User: The target is a DUF1127 domain-containing protein from Paracoccaceae.

Target sequence: MAFAHDVQYLEHSLADRLHLLRAAFVEWNARRAVFRQVTDELSVLSDRDLADLGFSRLDIPRVAREAAAAV

Starting nanobody sequence: QVQLQESGGGLVQPGGSLRLSCTASESDIFILVMGWYRQISGKERELVARIKFARDETDYSDSVKGRFTITRDNTKNTVYLQMNSLKRGDTAVYYCNARGFVIAPLRGIWGQGTQVTVSS

In silico complex, binder last:
């Protein structure tokens, strides 16, 4: 009786941990996808186009990280 | 969908003041630039003021420098245009504009427009 309850509790606890890990991976992967997409789109713009957005080509990695973090 | 909500227009006497506000209604946009353009009757839409979010750099048309001030609320996707010393020539429809990422690509979004009338 007590052993069976302990096993069920452990199985539910492991399942909860696995769901949390899967959710974290999905979120991390989505942020990486946004980072790549923003980087690619900004990289094809001219220096003037980037200045009209308020930054330089050197700022692209930072802007892409900020956009990904907002996901 | 990202929508811009504008407010603050109206009728004012020459020399008076108005404050426009514009808020992006969706939180899933990463905004790079916001500002206002205006369309004076019979003319093309023209830039009035914009603020670039990366370093809070501002651009103003020559016709409004020293009279208009654009600011933003860092806690919201909201910008304000304080319009002082208004002239009859400032009468126009004022459109909010935002450029930013909505799950890529980079997009420009327009408000519905707010009438500002300067008349005695």

Expert: All structures and outcomes discussed here are computed predictions, plausible but not verified by measurement.

User: The first step is R50H, numbering each chain sequentially. The binder's R50, in CDR2, forms a salt bridge with the target's D52. Does the variant bind less well than the starting design?

Expert: Yes, it is predicted to bind less well, and it has no reliable placement on the target. Histidine is shorter than arginine and mostly uncharged at neutral pH, so it probably cannot maintain the pairing with the aspartate. The starting design remains the baseline.

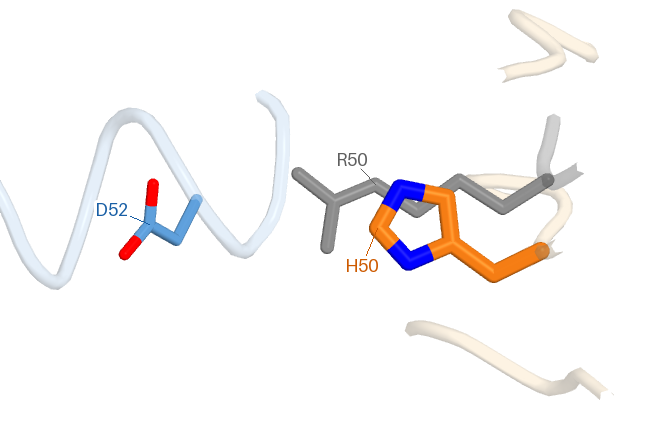
R50H beside the target's D52, with the old side chain in gray, the new one in orange and the target in blue. Throughout, dashed lines are the polar contacts of just the one model drawn; only those that persist from model to model count as bonds in the text.

User: The binder's F101, in CDR3, rests against the target's V38, E41 and L42. What does F101L do to complex formation?

Expert: Complex formation is predicted to be disfavored, and no clear bound arrangement emerges. Leucine is still hydrophobic, but it likely covers less of this helical surface than the broad phenyl ring does. F101 stays.

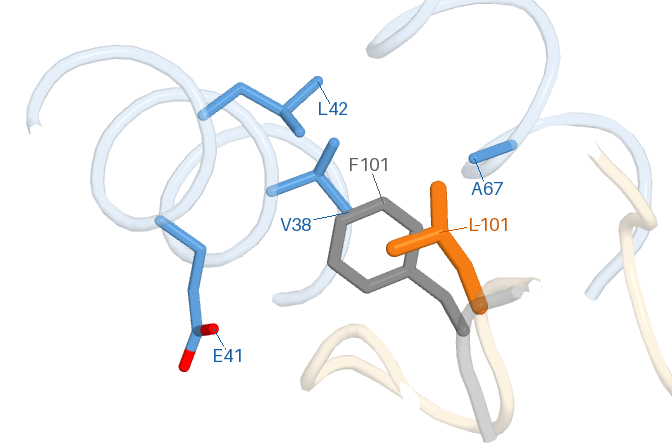
F101L with the target's V38, E41, L42 and A67.

User: F101M puts methionine in place of that same ring against the target's V38, E41 and L42. Is binding enhanced?

Expert: No, predicted binding is diminished, and the methionine's contacts are uncertain. Its side chain is long and nonpolar but also flexible, which may make it a poor stand-in for a flat, rigid ring. The baseline is unchanged.

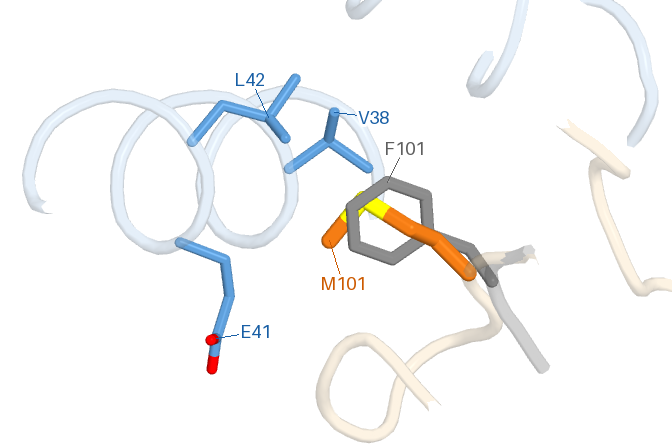
F101M with the target's V38, E41 and L42.

User: Does F101T, at the same patch, improve binding?

Expert: No, it is expected to make binding worse, again without a dependable docked position. Threonine is small and partly polar, so it probably leaves the target's V38 and L42 poorly covered. Together with leucine and methionine, it suggests that the ring's size and shape matter, and F101 is kept.

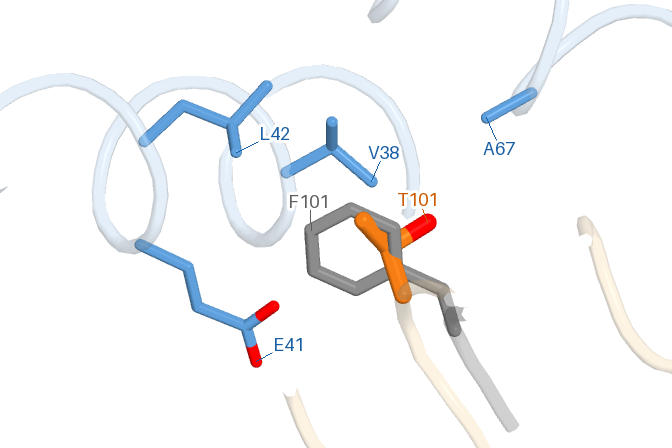
F101T with the target's V38, E41, L42 and A67.

User: The binder's L106, in CDR3, hydrogen bonds through its backbone to the target's E41. True or false: the L106K variant binds less tightly than the baseline.

Expert: True, it is predicted to bind less tightly, and how it sits on the target is unclear. Lysine has the same backbone groups, so the hydrogen bond alone does not explain this. The target's L45 and L53 lie nearby, and a charge may be unwelcome in those nonpolar surroundings. L106 stays.

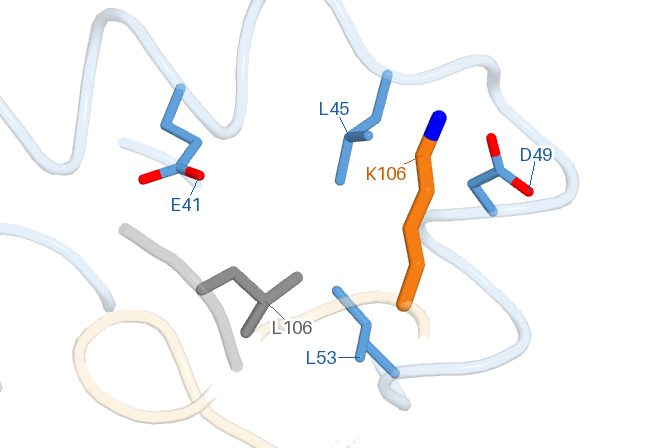
L106K, laid onto the baseline's pose, with the target's E41, L45, D49 and L53.

User: The binder's E57, in CDR2, only grazes the target's G54. Is E57G likely to harm binding?

Expert: No, it is predicted to be about neutral. The glycine makes no lasting contact with the target. Elsewhere, the binder's R99 comes to lie against the target's L53, while the binder's K52 loses a hydrogen bond to the backbone of the target's A51. These changes may offset each other, and the glutamate itself seems to contribute little. The substitution is not carried forward.

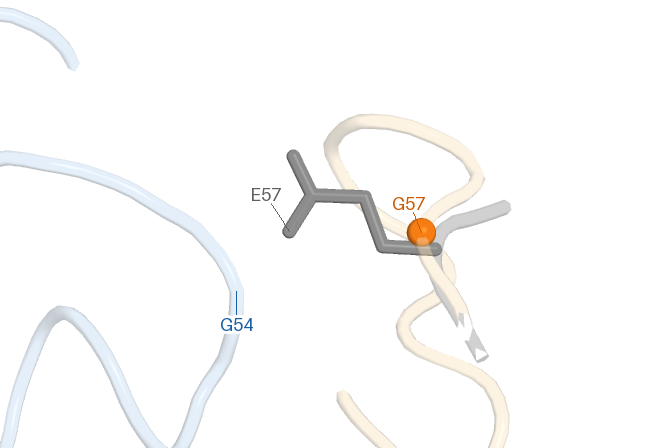
E57G with the target's G54.

User: The binder's A54, also in CDR2, touches the target's F55. Does the A54V variant bind less well than the baseline?

Expert: No, it is predicted to bind better. Valine keeps the contact with the target's F55 and also reaches V63 on the adjoining helix. Its extra methyl groups likely fill hydrophobic space that alanine leaves open. A54V joins the baseline.

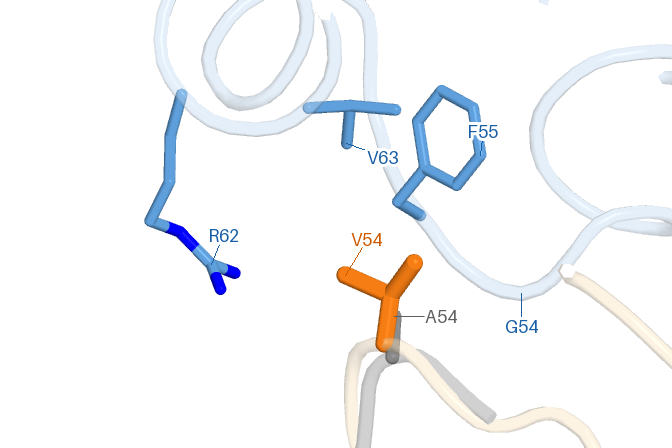
A54V with the target's G54, F55, R62 and V63.

User: In this baseline, the binder's K52 in CDR2 lies against the target's L53 and G54. Predict the effect of K52F on complex formation.

Expert: Complex formation is predicted to be favored. Phenylalanine meets the same target residues, so the gain seems to come from the quality of the contact. A leucine side chain and the exposed backbone of a glycine plausibly suit a flat ring better than a flexible chain ending in a charge. The baseline now carries A54V and K52F.

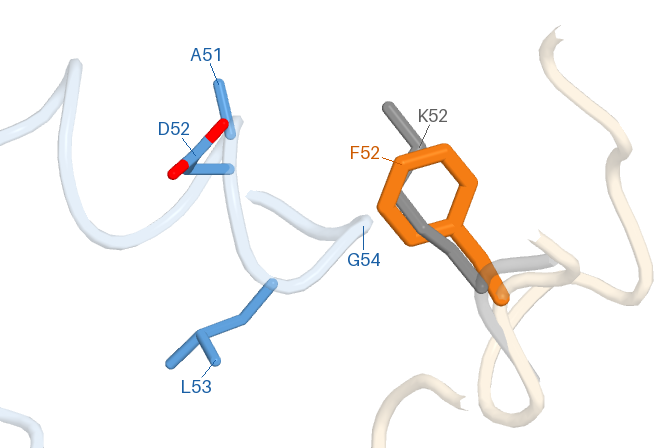
K52F with the target's A51, D52, L53 and G54.

User: The binder's E57 now has no persistent contact with the target. Is binding enhanced by E57I?

Expert: No, modelled binding is greatly diminished. Isoleucine does not engage the target either, but the binder shifts position. In CDR3, A104 loses its contact with the target's Q37, and L106 loses its backbone hydrogen bond to the target's E41.

Local contacts do not explain the shift. Since glycine is tolerated here in the starting design, losing the charge is unlikely to be the whole cause; a bulky, beta-branched side chain may instead disturb the shape of CDR2. E57 stays.

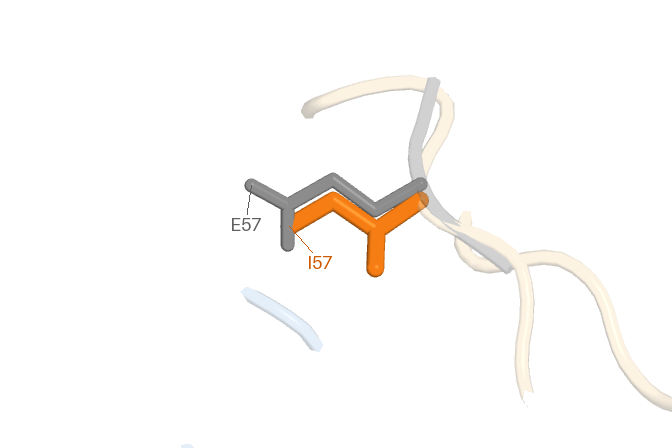
E57I, with no target residue close enough to be drawn.

User: The binder's L32, in CDR1, nestles against the target's L53 and F55. Does L32P improve binding?

Expert: No, it is predicted to make binding far worse, leaving no well-defined complex. Proline has less reach than leucine, restricts the backbone and lacks an amide hydrogen. It could both remove hydrophobic contact and distort the loop, and this step cannot separate those effects. L32 is kept.

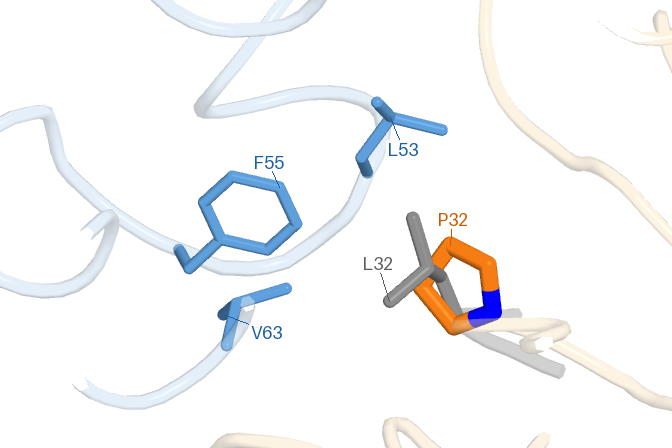
L32P with the target's L53, F55 and V63.

User: The binder's A104, in CDR3, touches the target's Q37. True or false: the A104V variant binds less tightly than the baseline.

Expert: False; predicted binding is roughly equal. Valine touches the same glutamine and finds no new partner. Compared with A54V, this suggests that enlarging an alanine pays only when the added carbons reach more nonpolar surface. The baseline keeps A104.

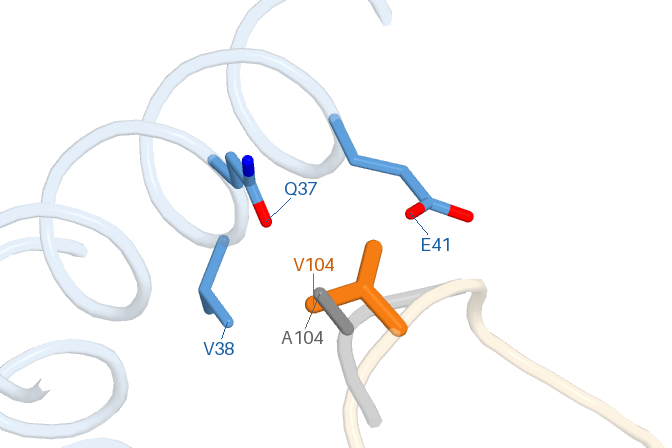
A104V with the target's Q37, V38 and E41.

User: L106D changes the binder residue whose backbone bonds to the target's E41. Is it likely to be harmful?

Expert: Yes, it is predicted to be very harmful, and the variant cannot be placed reliably. Aspartate would bring a negative charge near the target's E41 while removing a nonpolar side chain. Lysine also fares poorly here, so the position seems to prefer hydrophobic character to either charge, with repulsion perhaps adding to the cost of aspartate. L106 stays.

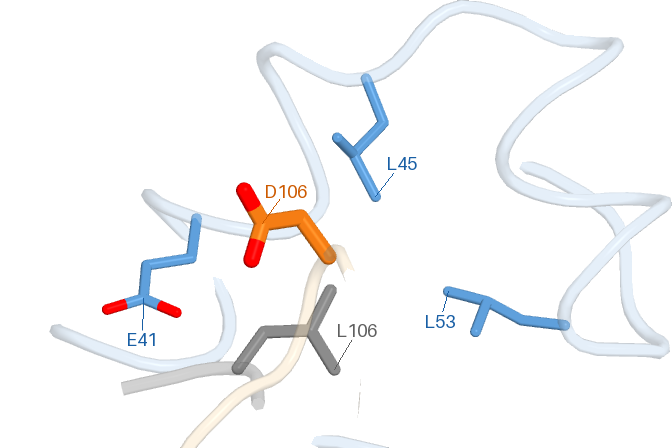
L106D, laid onto the baseline's pose, with the target's E41, L45 and L53.

User: F101L comes up again, now alongside A54V and K52F. The binder's F101 still covers the target's V38, E41 and L42. Does this variant bind less well than the baseline?

Expert: Yes, it is again predicted to bind less well. This time its contacts can be made out: leucine keeps the target's V38 but loses E41 and L42. That supports the idea that the ring is needed to span the patch, so F101 remains.

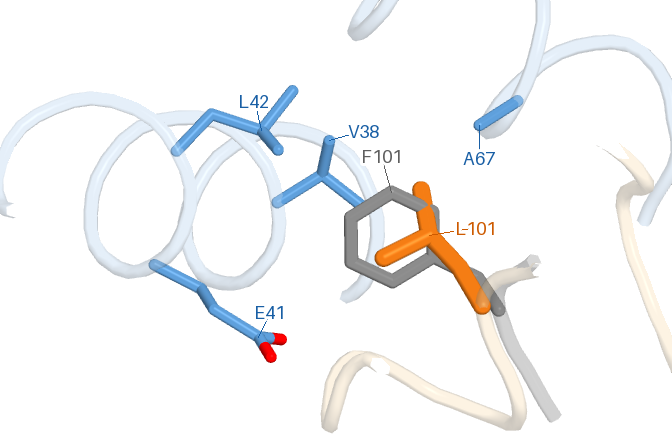
F101L with the target's V38, E41, L42 and A67.

User: The binder's P105, in CDR3, only brushes the target's Q37 and E41. What is the outcome of P105R for complex formation?

Expert: Complex formation is predicted to be favored. Arginine lies along the target's Q37, hydrogen bonds to it and forms a salt bridge with E41. The binder's A104 also gains contact with the target's V34. The glutamine and glutamate are about one helical turn apart, and a long, positively charged hydrogen bond donor appears well suited to engaging both. P105R joins the baseline.

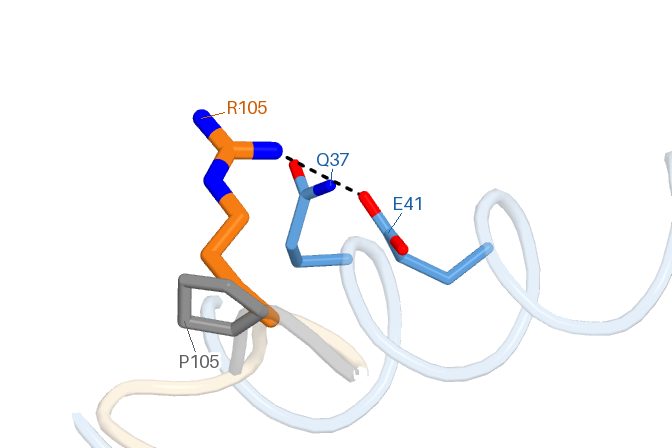
P105R with the target's Q37 and E41.

User: The binder's F52 sits on the target's L53 and G54. Is binding enhanced by F52V?

Expert: No, predicted binding is diminished. Valine touches the target's G54 but no longer reaches L53. The binder's R50 trades its salt bridge with the target's D52 for a hydrogen bond to that residue's backbone. The binder's R55 loses a hydrogen bond to the target's S56 and comes near the target's like-charged R62, and the binder's R105 loses its hydrogen bond to the target's Q37.

Being nonpolar is apparently not enough here. The ring's reach may also help seat the binder so that its polar contacts line up. F52 is kept.

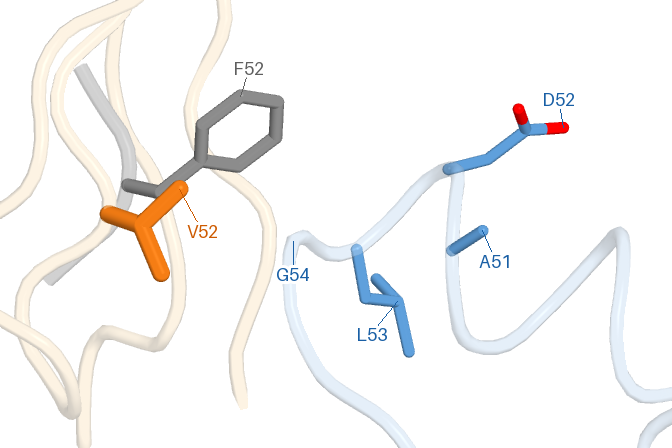
F52V with the target's A51, D52, L53 and G54.

User: The binder's R105 lies against the target's Q37, hydrogen bonds to it and pairs with E41. Does R105L improve binding?

Expert: No, it is expected to make binding far worse, with no trustworthy bound arrangement. Leucine's side chain can supply neither the hydrogen bond nor the salt bridge. This suggests that arginine's advantage over proline comes from its polar chemistry, beyond added bulk or a freer backbone. R105 stays.

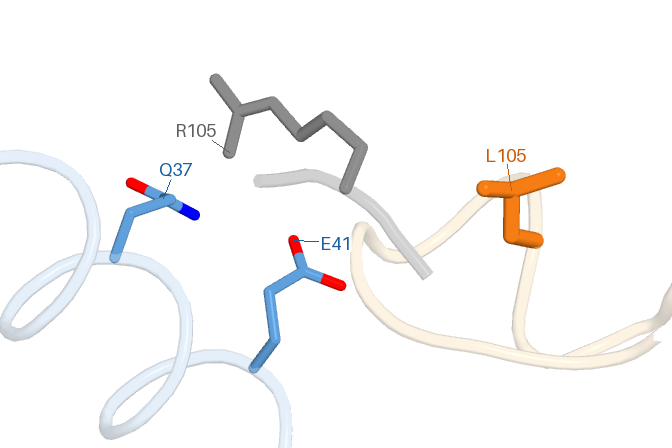
R105L, laid onto the baseline's pose, with the target's Q37 and E41.

User: Which design comes out best overall?

Expert: The one carrying K52F, A54V and P105R. It is predicted to bind far better than the starting nanobody, and its interface is modelled with confidence.

Final sequence: QVQLQESGGGLVQPGGSLRLSCTASESDIFILVMGWYRQISGKERELVARIFFVRDETDYSDSVKGRFTITRDNTKNTVYLQMNSLKRGDTAVYYCNARGFVIARLRGIWGQGTQVTVSS

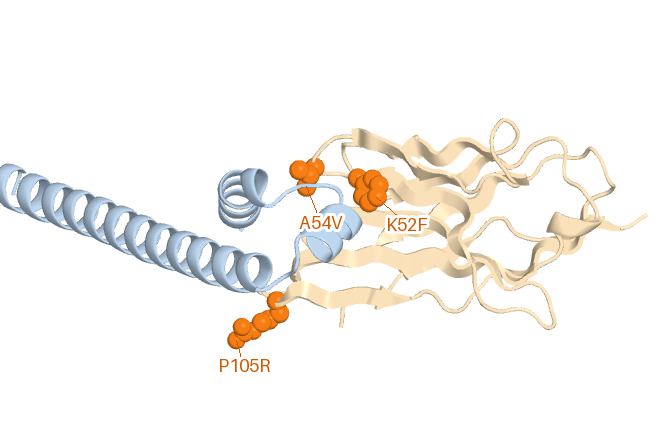
The whole final complex, with the target in pale blue, the binder in pale orange and the side chains that differ from the start as orange spheres.

User: What does this target want from a binder?

Expert: The predictions favor well-fitted hydrophobic cover of the target's loop from L53 to F55. The binder supplies it with leucine at 32, an aromatic ring at 52 and valine at 54, which also reaches the target's V63. Against the target helix bearing V38, E41 and L42, they favor phenylalanine at binder position 101, with leucine at 106.

They also favor arginines facing the target's acidic residues: the binder's R50 opposite D52, and its R105 opposite E41 and the neighboring Q37. In the final model, the binder's R55 and R99 likewise pair with the target's D59 and D52, respectively. The binder's F30 rests on the target's E66, A67 and A70, and its V33 on the target's L53, although no step tests positions 30, 33, 55 or 99.

The predictions argue against shrinking the rings at binder positions 52 and 101, giving up the arginines at 50 and 105, or placing proline at 32 or a charge at 106. Added bulk seems useful only where it meets suitable surface: valine at 104 brings no predicted gain, and isoleucine at 57 carries a large predicted cost even without a steady contact of its own.